User: Here are the two sequences I'm starting from.
Target, a DUF4136 domain-containing protein from Flavobacteriaceae: MKKKFFRTVLALSISFTLSLQQACGPTKMGSTWTKETYQDRGYSKIAVIGIGKDLNARNTFEKDAVALLKEQGINAVEGILMFPPGGTEEIRTAEDYIKIIKKNNLDGVITMALINSKETDRYKPGETVYVPSYYRVGEYIVRGYQSFNTPGYYTTEKSYLIEAILYNVKGDLHKGKETMVWTGQSSLLQPASLQNASESFTKRMVNQLITDGIIAPK
Starting binder, a 68-residue minibinder: DDIFGEDDDSEEAKRYLKMQFRLALVLRFGPIDEEKEEEAVDRSNSGEDFHEALREYLPEKYRRYYGQ

Computed backbone of the complex, before any changes:
């Protein structure tokens, strides 16, 4: 029986979290930034946009983020509804994008993007396993132990760095207006699935937006 | 091998990524140089992450916004 280092670390983290669970457990994002002078808060309608080539990944992240924002009482919409794949011929200029933002009464836009993925080869040493064995010594049955040494092995671990950005799109969108007010980044080490990656990241993102005072639960 | 699926090099996927990139630039900087926009999309399609492609092709005065 061999365990990948990631699973061993994850299992220990999960067990530790369950036995010592606090409200601020392992769901925290790794790095955040808030615009230094940003004090204006409250959003009437936020579009959430998954950036990338894979439609399934974009839809999954958008749906999960929207659902979590709505659970907090924040009006949110999936970015695919605002900027659909079939609209690439009609949405071509900066004015076209601004028109959609205003027509839909958006005052916030969140983008989520995979900004790095990394594969790391790691050596995992073998382990010794002890199991009971029974054998006869004369007329007696004696309980002993056999040891096995499992071989050492190499494993590949895949990690993903995902960044969320909140843009304040209230008012006029013109050249030179700085709209970026918050960013957050989280690493996901060997997520079990797209669904798990999305649930983990979007939960961290929404919790961090609240912690950083960018949004307020209703 | 990737939870984000394999790269989709279809023309539809490229157009959609270009639309998303243009939106991100409009959100940040307004109008952009169309040639630089297409170069950034092509780099992203070849496996470079979106933010590196975006940062390197922005006008020099905007690059500092990515915390170089």
């Amino acid at each position: 029986m061999k365990k990948k280092f990631f699973r061993t670390v994850l299992a220990l983290s999960i067990s530790f979290t369950l036995s010592l669970q606090q409200a601020c457990g392992p769901t925290k994002m790794g790095s955040t930034w808030t615009k230094e002078t940003y004090q204006d808060r409250g959003y009437s309608k936020i579009a959430v946009i998954g950036i990338g080539k894979d439609l399934n990944a974009r839809n999954t992240f958008e749906k999960d983020a929207v659902a979590l924002l709505k659970e907090q009482g924040i009006n949110a919409v999936e970015g695919i509804l605002m900027f659909p794949p079939g609209g690439t011929e009609e949405i071509r200029t900066a004015e076209d994008y601004i028109k959609i933002i205003k027509k839909n009464n958006l005052d916030g836009v969140i983008t989520m993007a995979l900004i790095n993925s990394k594969e790391t080869d790691r050596y995992k040493p073998g382990e010794t396993v002890y199991v009971p064995s029974y054998y006869r010594v004369g007329e007696y049955i004696v309980r002993g132990y056999q040891s096995f040494n499992t071989p050492g092995y190499y494993t590949t671990e895949k990690s993903y760095l995902i960044e969320a950005i909140l843009y304040n799109v209230k008012g006029d969108l013109h050249k030179g207006k700085e709209t970026m007010v918050w960013t957050g980044q989280s690493s996901l080490l060997q997520p079990a699935s797209l669904q798990n990656a999305s649930e983990s990241f979007t939960k961290r993102m929404v919790n961090q937006l609240i912690t950083d005072g960018i949004i307020a639960p209703k | 091998d990737d939870i984000f699926g394999e790269d989709d090099d279809s023309e539809e996927a490229k157009r959609y990524l270009k639309m998303q990139f243009r939106l991100a630039l409009v959100l940040r900087f307004g109008p952009i140089d169309e040639e630089k926009e297409e170069e950034a999309v092509d780099r992203s399609n070849s496996g470079e992450d979106f933010h590196e492609a975006l940062r390197e092709y922005l006008p020099e005065k905007y690059r500092r916004y990515y915390g170089q």
How does the binder sit?

Model: Mostly along its first helix. Binder Leu23, Val26 and Leu27 lie on a greasy strip of the target that includes Phe83, Ala94, Tyr97, Ile98, Val109 and Tyr167, while Gln20 hydrogen-bonds to the backbone of the target's Gly50 and Gly52. Ahead of the helix, Ile3 and Phe4 in the leading loop settle by the target's Tyr160 and Leu194. On helix 3, His51 meets the target's Ile115 and Glu163. Structures and verdicts alike are computed, the verdicts being scores of predicted complexes, so nothing here is measured and real binding is unknown.

User: First step: Asp8Glu with Leu23Lys. Asp8, in the leading loop, only grazes the target's Lys53; Leu23, on helix 1, packs against Ile49, Phe83 and Tyr97. After both swaps, is the binder predicted to bind more or less avidly?

Model: Less avidly, by prediction, so the parent sequence stays as it was. The model can't place either new side chain reliably, so there are no new contacts to read. A likely reason is Lys23, which puts a charge where a greasy side chain sat, though the pair was only tried together.

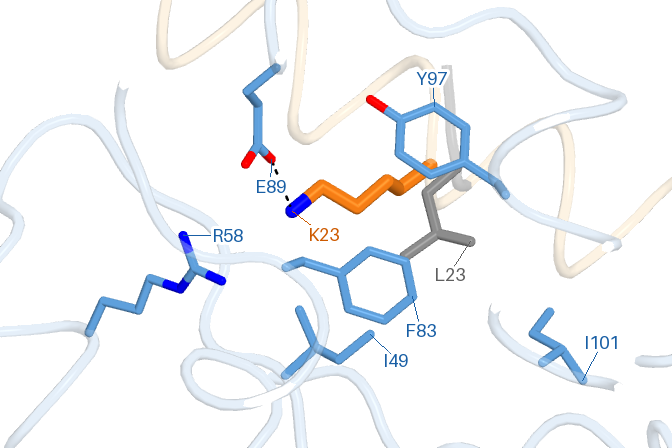
Leu23Lys near the target's Ile49, Phe83 and Tyr97, with the old side chain gray, the new one orange and target residues blue. Each close-up shows one of several predicted models, with close polar atoms joined by dashes; only those that persist from model to model count as bonds in the text.

User: Next, Asp8Asn alone, at that same loop position by the target's Lys53. Classify its predicted effect on binding: increased, decreased or unchanged?

Model: Increased, and Asn8 joins the parent sequence. Its backbone now hydrogen-bonds to Lys53. Nearby, binder Glu6 gains a salt bridge with the target's Lys158, a hydrogen bond to Ser117 and packing on Leu114. Perhaps the neutral side chain lets the loop settle so that Glu6 can reach its partners.

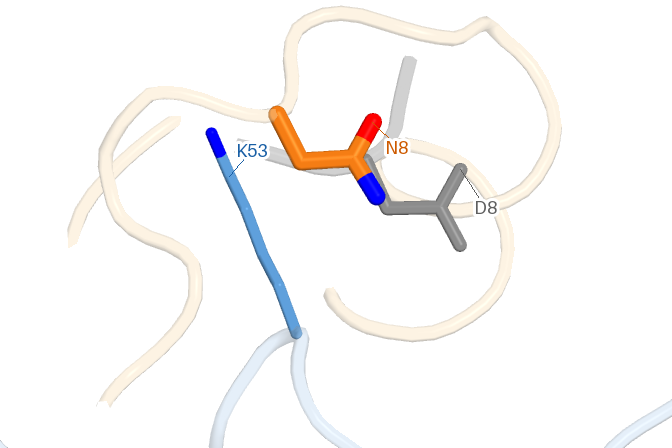
Asp8Asn beside the target's Lys53.

User: Now Lys61Phe and Tyr65Arg, both on helix 4, where neither old residue holds a lasting contact. Does this variant represent a predicted improvement?

Model: No, a predicted regression. Phe61 packs on the target's Glu178, and Arg65 on Trp33 and Met180, but the whole pose shifts and Glu6 loses Leu114 and Ser117. The new contacts may not repay that loss; an aromatic ring gains little from a charged neighbor like Glu178.

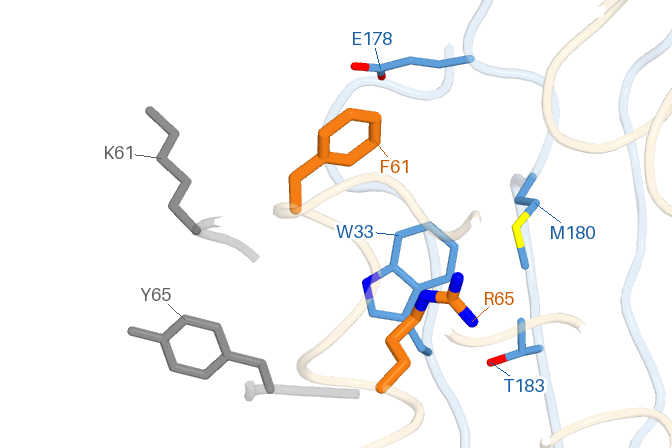
Lys61Phe and Tyr65Arg near the target's Trp33, Glu178 and Met180, with the old binder laid onto the new pose.

User: Arg15Leu and Pro31Phe, at either end of helix 1. Arg15 brushes the target's Glu90; Pro31, in the loop after the helix, packs on Ile98 and His174. Would swapping the parent sequence for this variant improve our predicted hit?

Model: No, it's a lateral change by prediction, and the parent sequence keeps Arg15 and Pro31. Leu15 just brushes Thr88 and Phe31 just brushes Ala94. Phe31 is bigger but finds less to pack on, while Met19 picks up Gly87; such small trades may simply cancel.

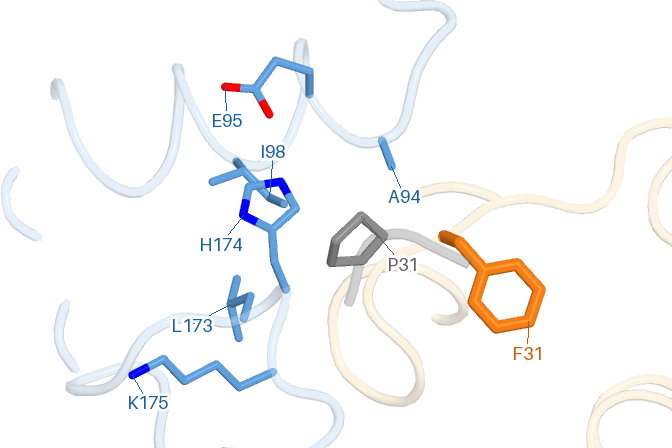
Pro31Phe near the target's Ala94, Ile98 and His174.

User: Ile3Leu with Arg28Met. Ile3 packs on the target's Tyr160 and Leu194. Arg28, late in helix 1, packs on Tyr167 and Met180 and forms a salt bridge with Glu178. Is the variant a weaker or stronger predicted partner?

Model: Weaker, according to the prediction. Leu3 keeps Tyr160 but loses Leu194. Met28 still packs on Tyr167 and Met180, and its backbone hydrogen-bonds to Thr179, but an uncharged side chain can't pair with Glu178. That lost salt bridge probably matters, though the two swaps can't be separated.

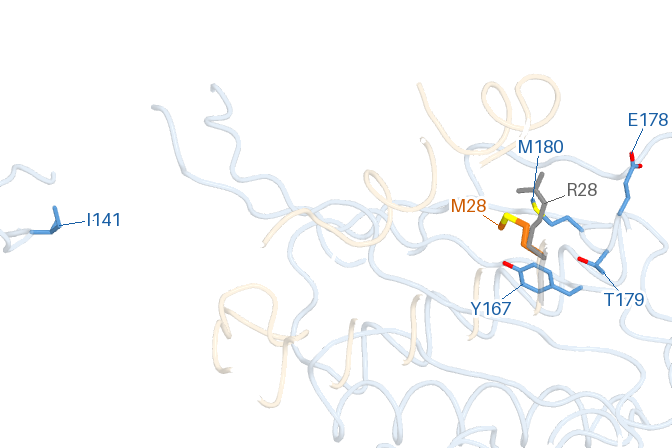
Arg28Met near the target's Tyr167, Glu178 and Met180.

User: Gln20Leu and Tyr65Arg. Gln20, on helix 1, packs on the target's Ile51 and hydrogen-bonds to the backbone of Gly52; Tyr65 has no lasting contact. Which describes the variant better: a stronger predicted binder than the parent sequence, or a weaker one?

Model: Neither; it is predicted to bind equivalently, so both swaps are dropped. Leu20 packs on Ile51 and Arg58 but can't hydrogen-bond through its side chain, and Arg65 finds no steady partner. Added greasy packing may offset the lost polar contact.

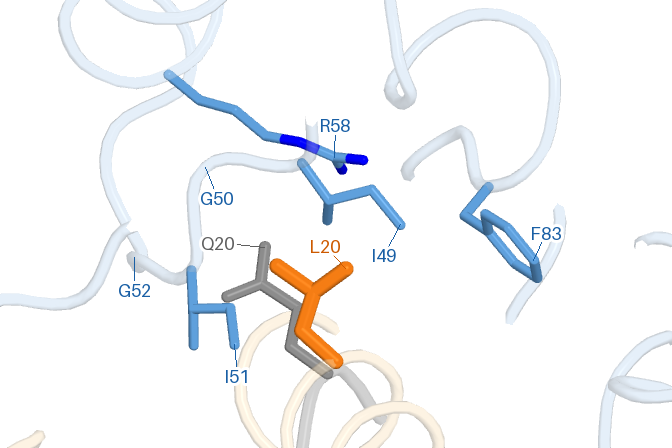
Gln20Leu near the target's Ile51, Gly52 and Arg58.

User: Ile3Leu again, now with Tyr62Trp on helix 4. Ile3 touches the target's Tyr160 and Leu194, Tyr62 nothing lasting. After these swaps, is binding predicted to be more or less avid?

Model: Less avid, the model suggests. Leu3 packs on Tyr160 and Ser193 in place of Leu194, and Trp62 lands on Glu178. Trading a greasy neighbor for a polar one at position 3 may hurt, but Trp62 could share the blame.

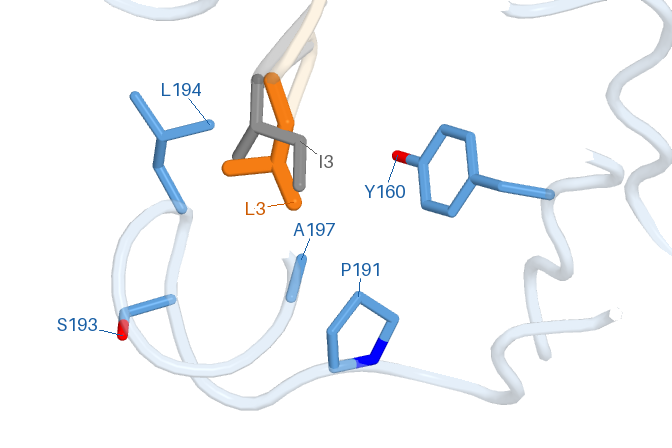
Ile3Leu near the target's Tyr160, Ser193 and Leu194.

User: Gln20Tyr with Gln68Leu. Gln20 has its Ile51 packing and its bond to the backbone of Gly52; Gln68, at the tail, touches nothing. Classify the predicted effect: increased, decreased or unchanged?

Model: Decreased, and by a wide margin in the prediction. Tyr20 packs on the target's Ile49, Ile51 and Arg58 and hydrogen-bonds to Arg58, yet it gives up the Gly52 bond, and Phe21 comes off Ile51. Tyr20 may be too bulky here; Leu68 still touches nothing.

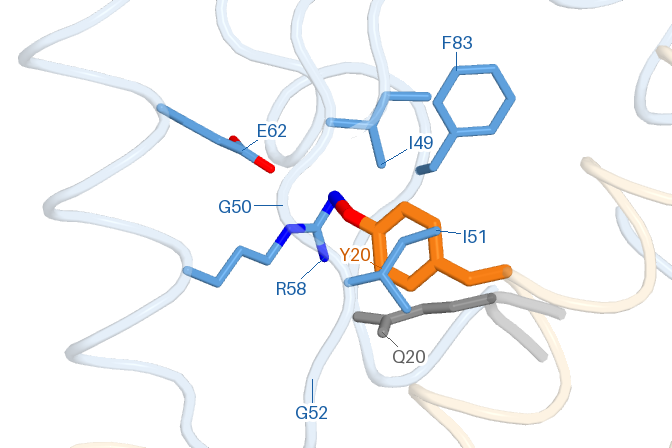
Gln20Tyr near the target's Ile49, Ile51, Gly52 and Arg58.

User: Arg55Lys on helix 3 and Leu58Pro in the loop after it, neither old residue in steady contact. Does this represent a predicted improvement?

Model: No, the prediction is a setback. Neither Lys55 nor Pro58 touches the target. The visible cost is remote: Glu6 loses Leu114, Ser117 and Lys158. Proline's rigidity might disturb the fold, but the contacts don't show how.

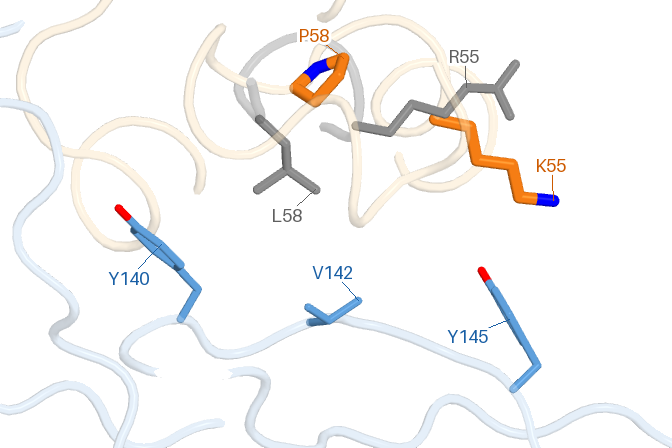
Arg55Lys and Leu58Pro, with the target's Tyr140, Val142 and Tyr145 nearby.

User: Glu6Lys with Glu34Tyr. Glu6 packs on the target's Leu114, hydrogen-bonds to Ser117 and pairs with Lys158; Glu34, on helix 2, has no lasting contact. Would this variant improve our predicted hit?

Model: No, it would be a predicted step back. Lys6 loses every steady contact, plausibly because its positive charge is repelled by Lys158. Tyr34 packs on Thr93 and Ala94 and hydrogen-bonds to the backbone of Ala94, which doesn't rescue the design.

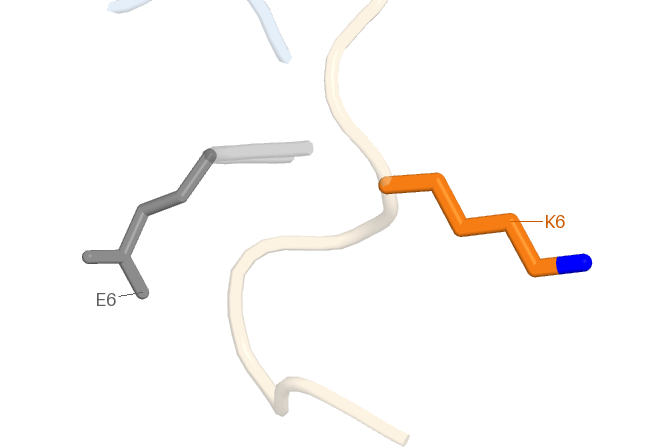
Glu6Lys, with the old binder laid onto the new pose and no target residue close enough to be drawn.

User: Then Glu6Lys alone, with the same contacts at stake at Leu114, Ser117 and Lys158. Is it a weaker or stronger predicted partner?

Model: Weaker, on the prediction. Lys6 again has no steady contact. Binder Asp2 takes over a salt bridge with Lys158, yet that doesn't make up the difference. With no second swap to blame, the charge reversal itself looks costly.

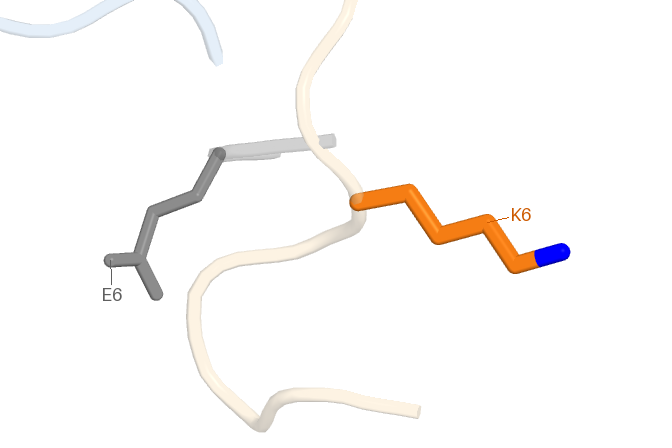
Glu6Lys on its own, with the old binder laid onto the new pose and no target residue close enough to be drawn.

User: Leu27Met and Tyr62Arg. Leu27, on helix 1, packs on the target's Val109 and Tyr167, and its backbone hydrogen-bonds to Thr179. Tyr62 has no lasting contact. A stronger predicted binder than the parent sequence, or a weaker one?

Model: A weaker one, as predicted. Met27 keeps all of that and adds Val169, while Arg62 packs on Tyr140 and Val142. The local contacts look fine, so they don't explain the loss; Glu6, however, lets go of its partners.

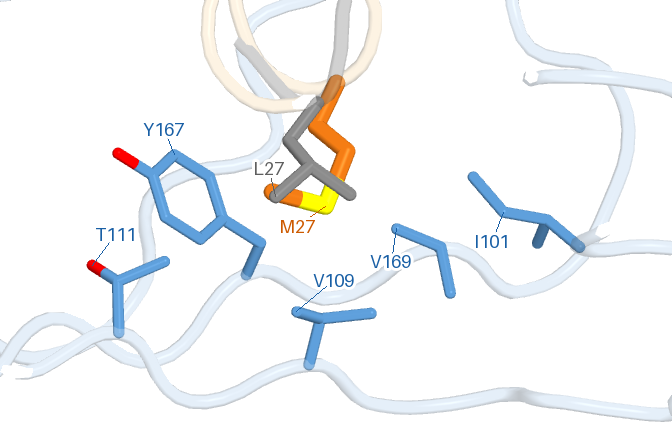
Leu27Met near the target's Val109, Tyr167 and Val169.

User: Leu58Ser with Tyr65Arg, neither old residue in lasting contact. After these swaps, more or less avid by prediction?

Model: Much less avid, the prediction says. Arg65 now packs on the target's Trp33 and Met180 and pairs with Glu178, while Ser58 touches nothing. But the pose shifts and Glu6 again loses Leu114, Ser117 and Lys158, which may outweigh the new salt bridge.

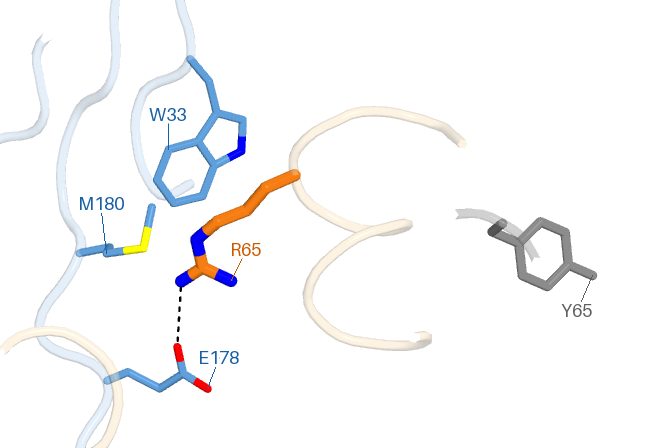
Tyr65Arg near the target's Trp33, Glu178 and Met180, with the old binder laid onto the new pose.

User: Lys61Phe by itself, where Lys61 holds nothing steadily. Classify the predicted effect: increased, decreased or unchanged?

Model: Decreased, and strongly so in the prediction. Phe61 packs on the target's Lys175, while Glu6 loses Leu114 and Ser117. A greasy ring beside a charged lysine is probably a poor exchange.

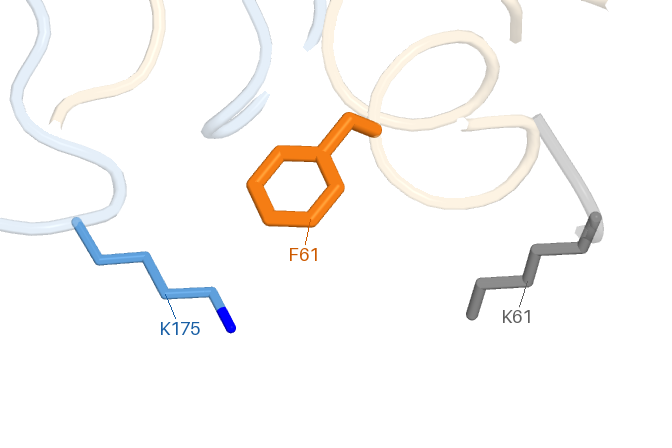
Lys61Phe near the target's Lys175, with the old binder laid onto the new pose.

User: Arg22Ile on helix 1, where Arg22 packs on the target's Tyr97. Does it represent a predicted improvement?

Model: No, binding is predicted to get worse. Ile22 packs on Ala94 as well as Tyr97, so its own contacts don't explain the drop. Elsewhere, Glu6 loses its salt bridge with Lys158 and Phe21 its packing on Ile51.

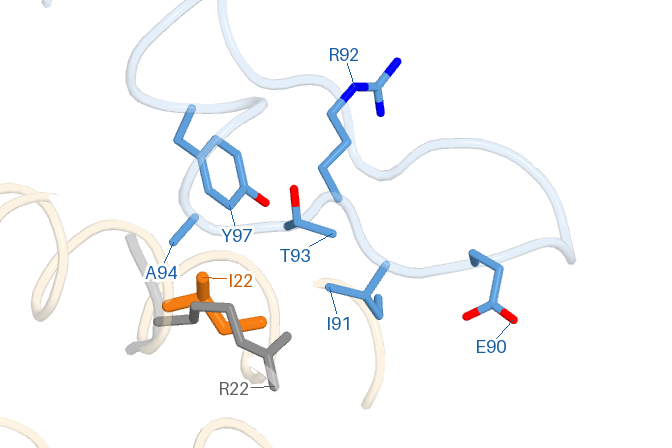
Arg22Ile near the target's Ala94 and Tyr97.

User: Gln20Asn, a shorter side chain with the same amide, where Gln20 packs on Ile51 and bonds to the backbone of Gly52. Would it improve our predicted hit?

Model: No, the prediction has it as a setback. Asn20 keeps both contacts, but Glu6 loses its salt bridge with Lys158. The shorter side chain may simply reach its partners less comfortably.

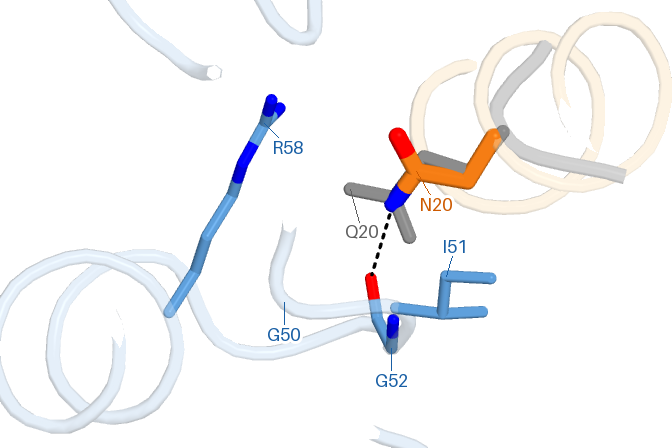
Gln20Asn near the target's Ile51 and Gly52.

User: Tyr16Gln with Gly47Pro. Tyr16, on helix 1, packs on the target's Lys53, Leu55 and Pro85 and hydrogen-bonds to Arg58; Gly47, on helix 3, barely meets Leu114. Is the variant a weaker or stronger predicted partner?

Model: Stronger, by prediction, and both swaps enter the parent sequence. Gln16 keeps Leu55 and Pro85, and Pro47 packs on Ala113. Neighboring Glu48 now reaches Ile115, Arg143 and Tyr145. Proline's greasy surface probably suits Ala113, but the gain can't be divided between the swaps.

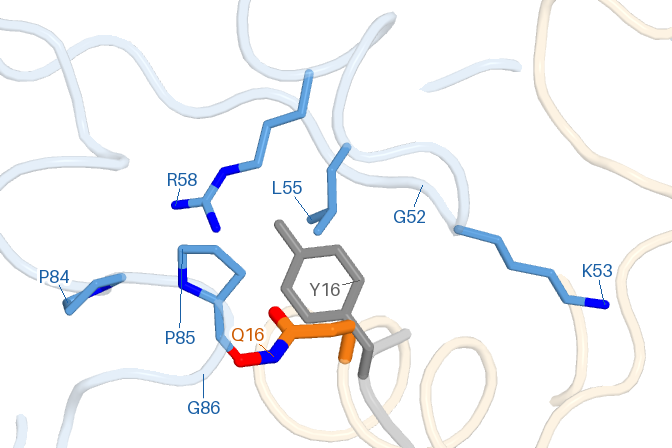
Tyr16Gln near the target's Lys53, Leu55, Arg58 and Pro85.

User: Glu48Ala and Leu58Asp. Glu48 packs on the target's Ile115, pairs with Arg143 and hydrogen-bonds to Tyr145; Leu58 packs on Tyr140. A stronger predicted binder than the parent sequence, or a weaker one?

Model: A stronger one, as modelled, so both swaps are carried forward. Ala48 only skims Ile115 and Asp58 touches nothing steadily, so the direct contacts don't explain the gain. Elsewhere, Arg15 hydrogen-bonds to the backbone of Thr88 and Gln20 packs on Arg58.

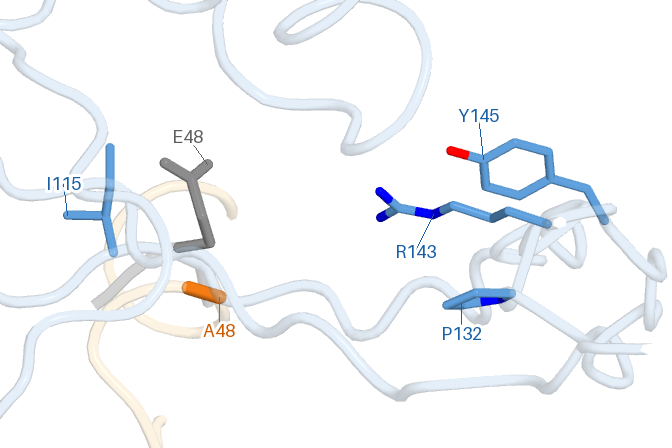
Glu48Ala near the target's Ile115, Arg143 and Tyr145.

User: Where does that leave the design, and what does this target want from a binder?

Model: This latest parent sequence is the overall best, predicted to be far better than the start. It carries Asp8Asn, Tyr16Gln, Gly47Pro, Glu48Ala and Leu58Asp.
Final binder: DDIFGEDNDSEEAKRQLKMQFRLALVLRFGPIDEEKEEEAVDRSNSPADFHEALREYDPEKYRRYYGQ

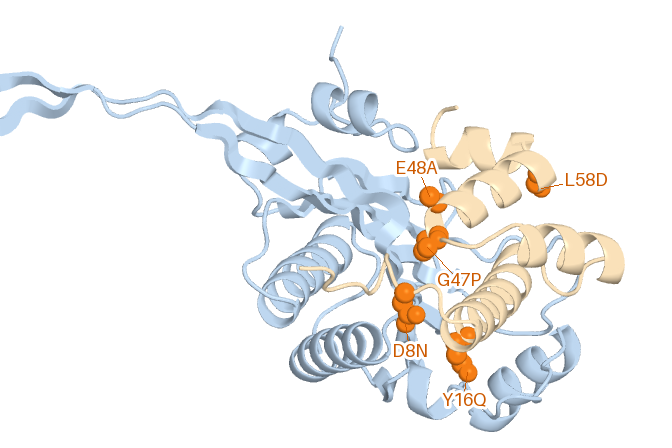
The whole final complex, target pale blue and binder pale orange, with the side chains that differ from the start as orange spheres.

The predictions favor a greasy face on helix 1: Leu23, Val26 and Leu27 against the target's Phe83, Ala94, Tyr97, Ile98, Val109 and Tyr167. Avoid a charge at 23, though that was tested only in a pair. In the leading loop, keep Ile3 and Phe4 by Tyr160 and Leu194; Leu3 fared worse both times, each time with a companion swap.

Position 6 wants an acid facing Lys158, and lysine there lost ground even alone. Position 8 favors neutral Asn over Asp. At 20, Gln suits the Gly50 and Gly52 backbone: Asn alone was worse, Tyr much worse in a pair, and Leu level in a pair. Arg22 beats Ile, and Arg28 probably earns its place near Glu178.

On helix 4, keep Lys61, which pairs with Glu178 in the final model, and avoid Phe there. Arg65 never helped in its pairs. On helix 3, Pro47 and His51 sit against Ile115, and Ala48 is tolerated despite the salt bridge it gives up. The gains at 16, 47, 48 and 58 came in pairs, so which swap matters in each remains open.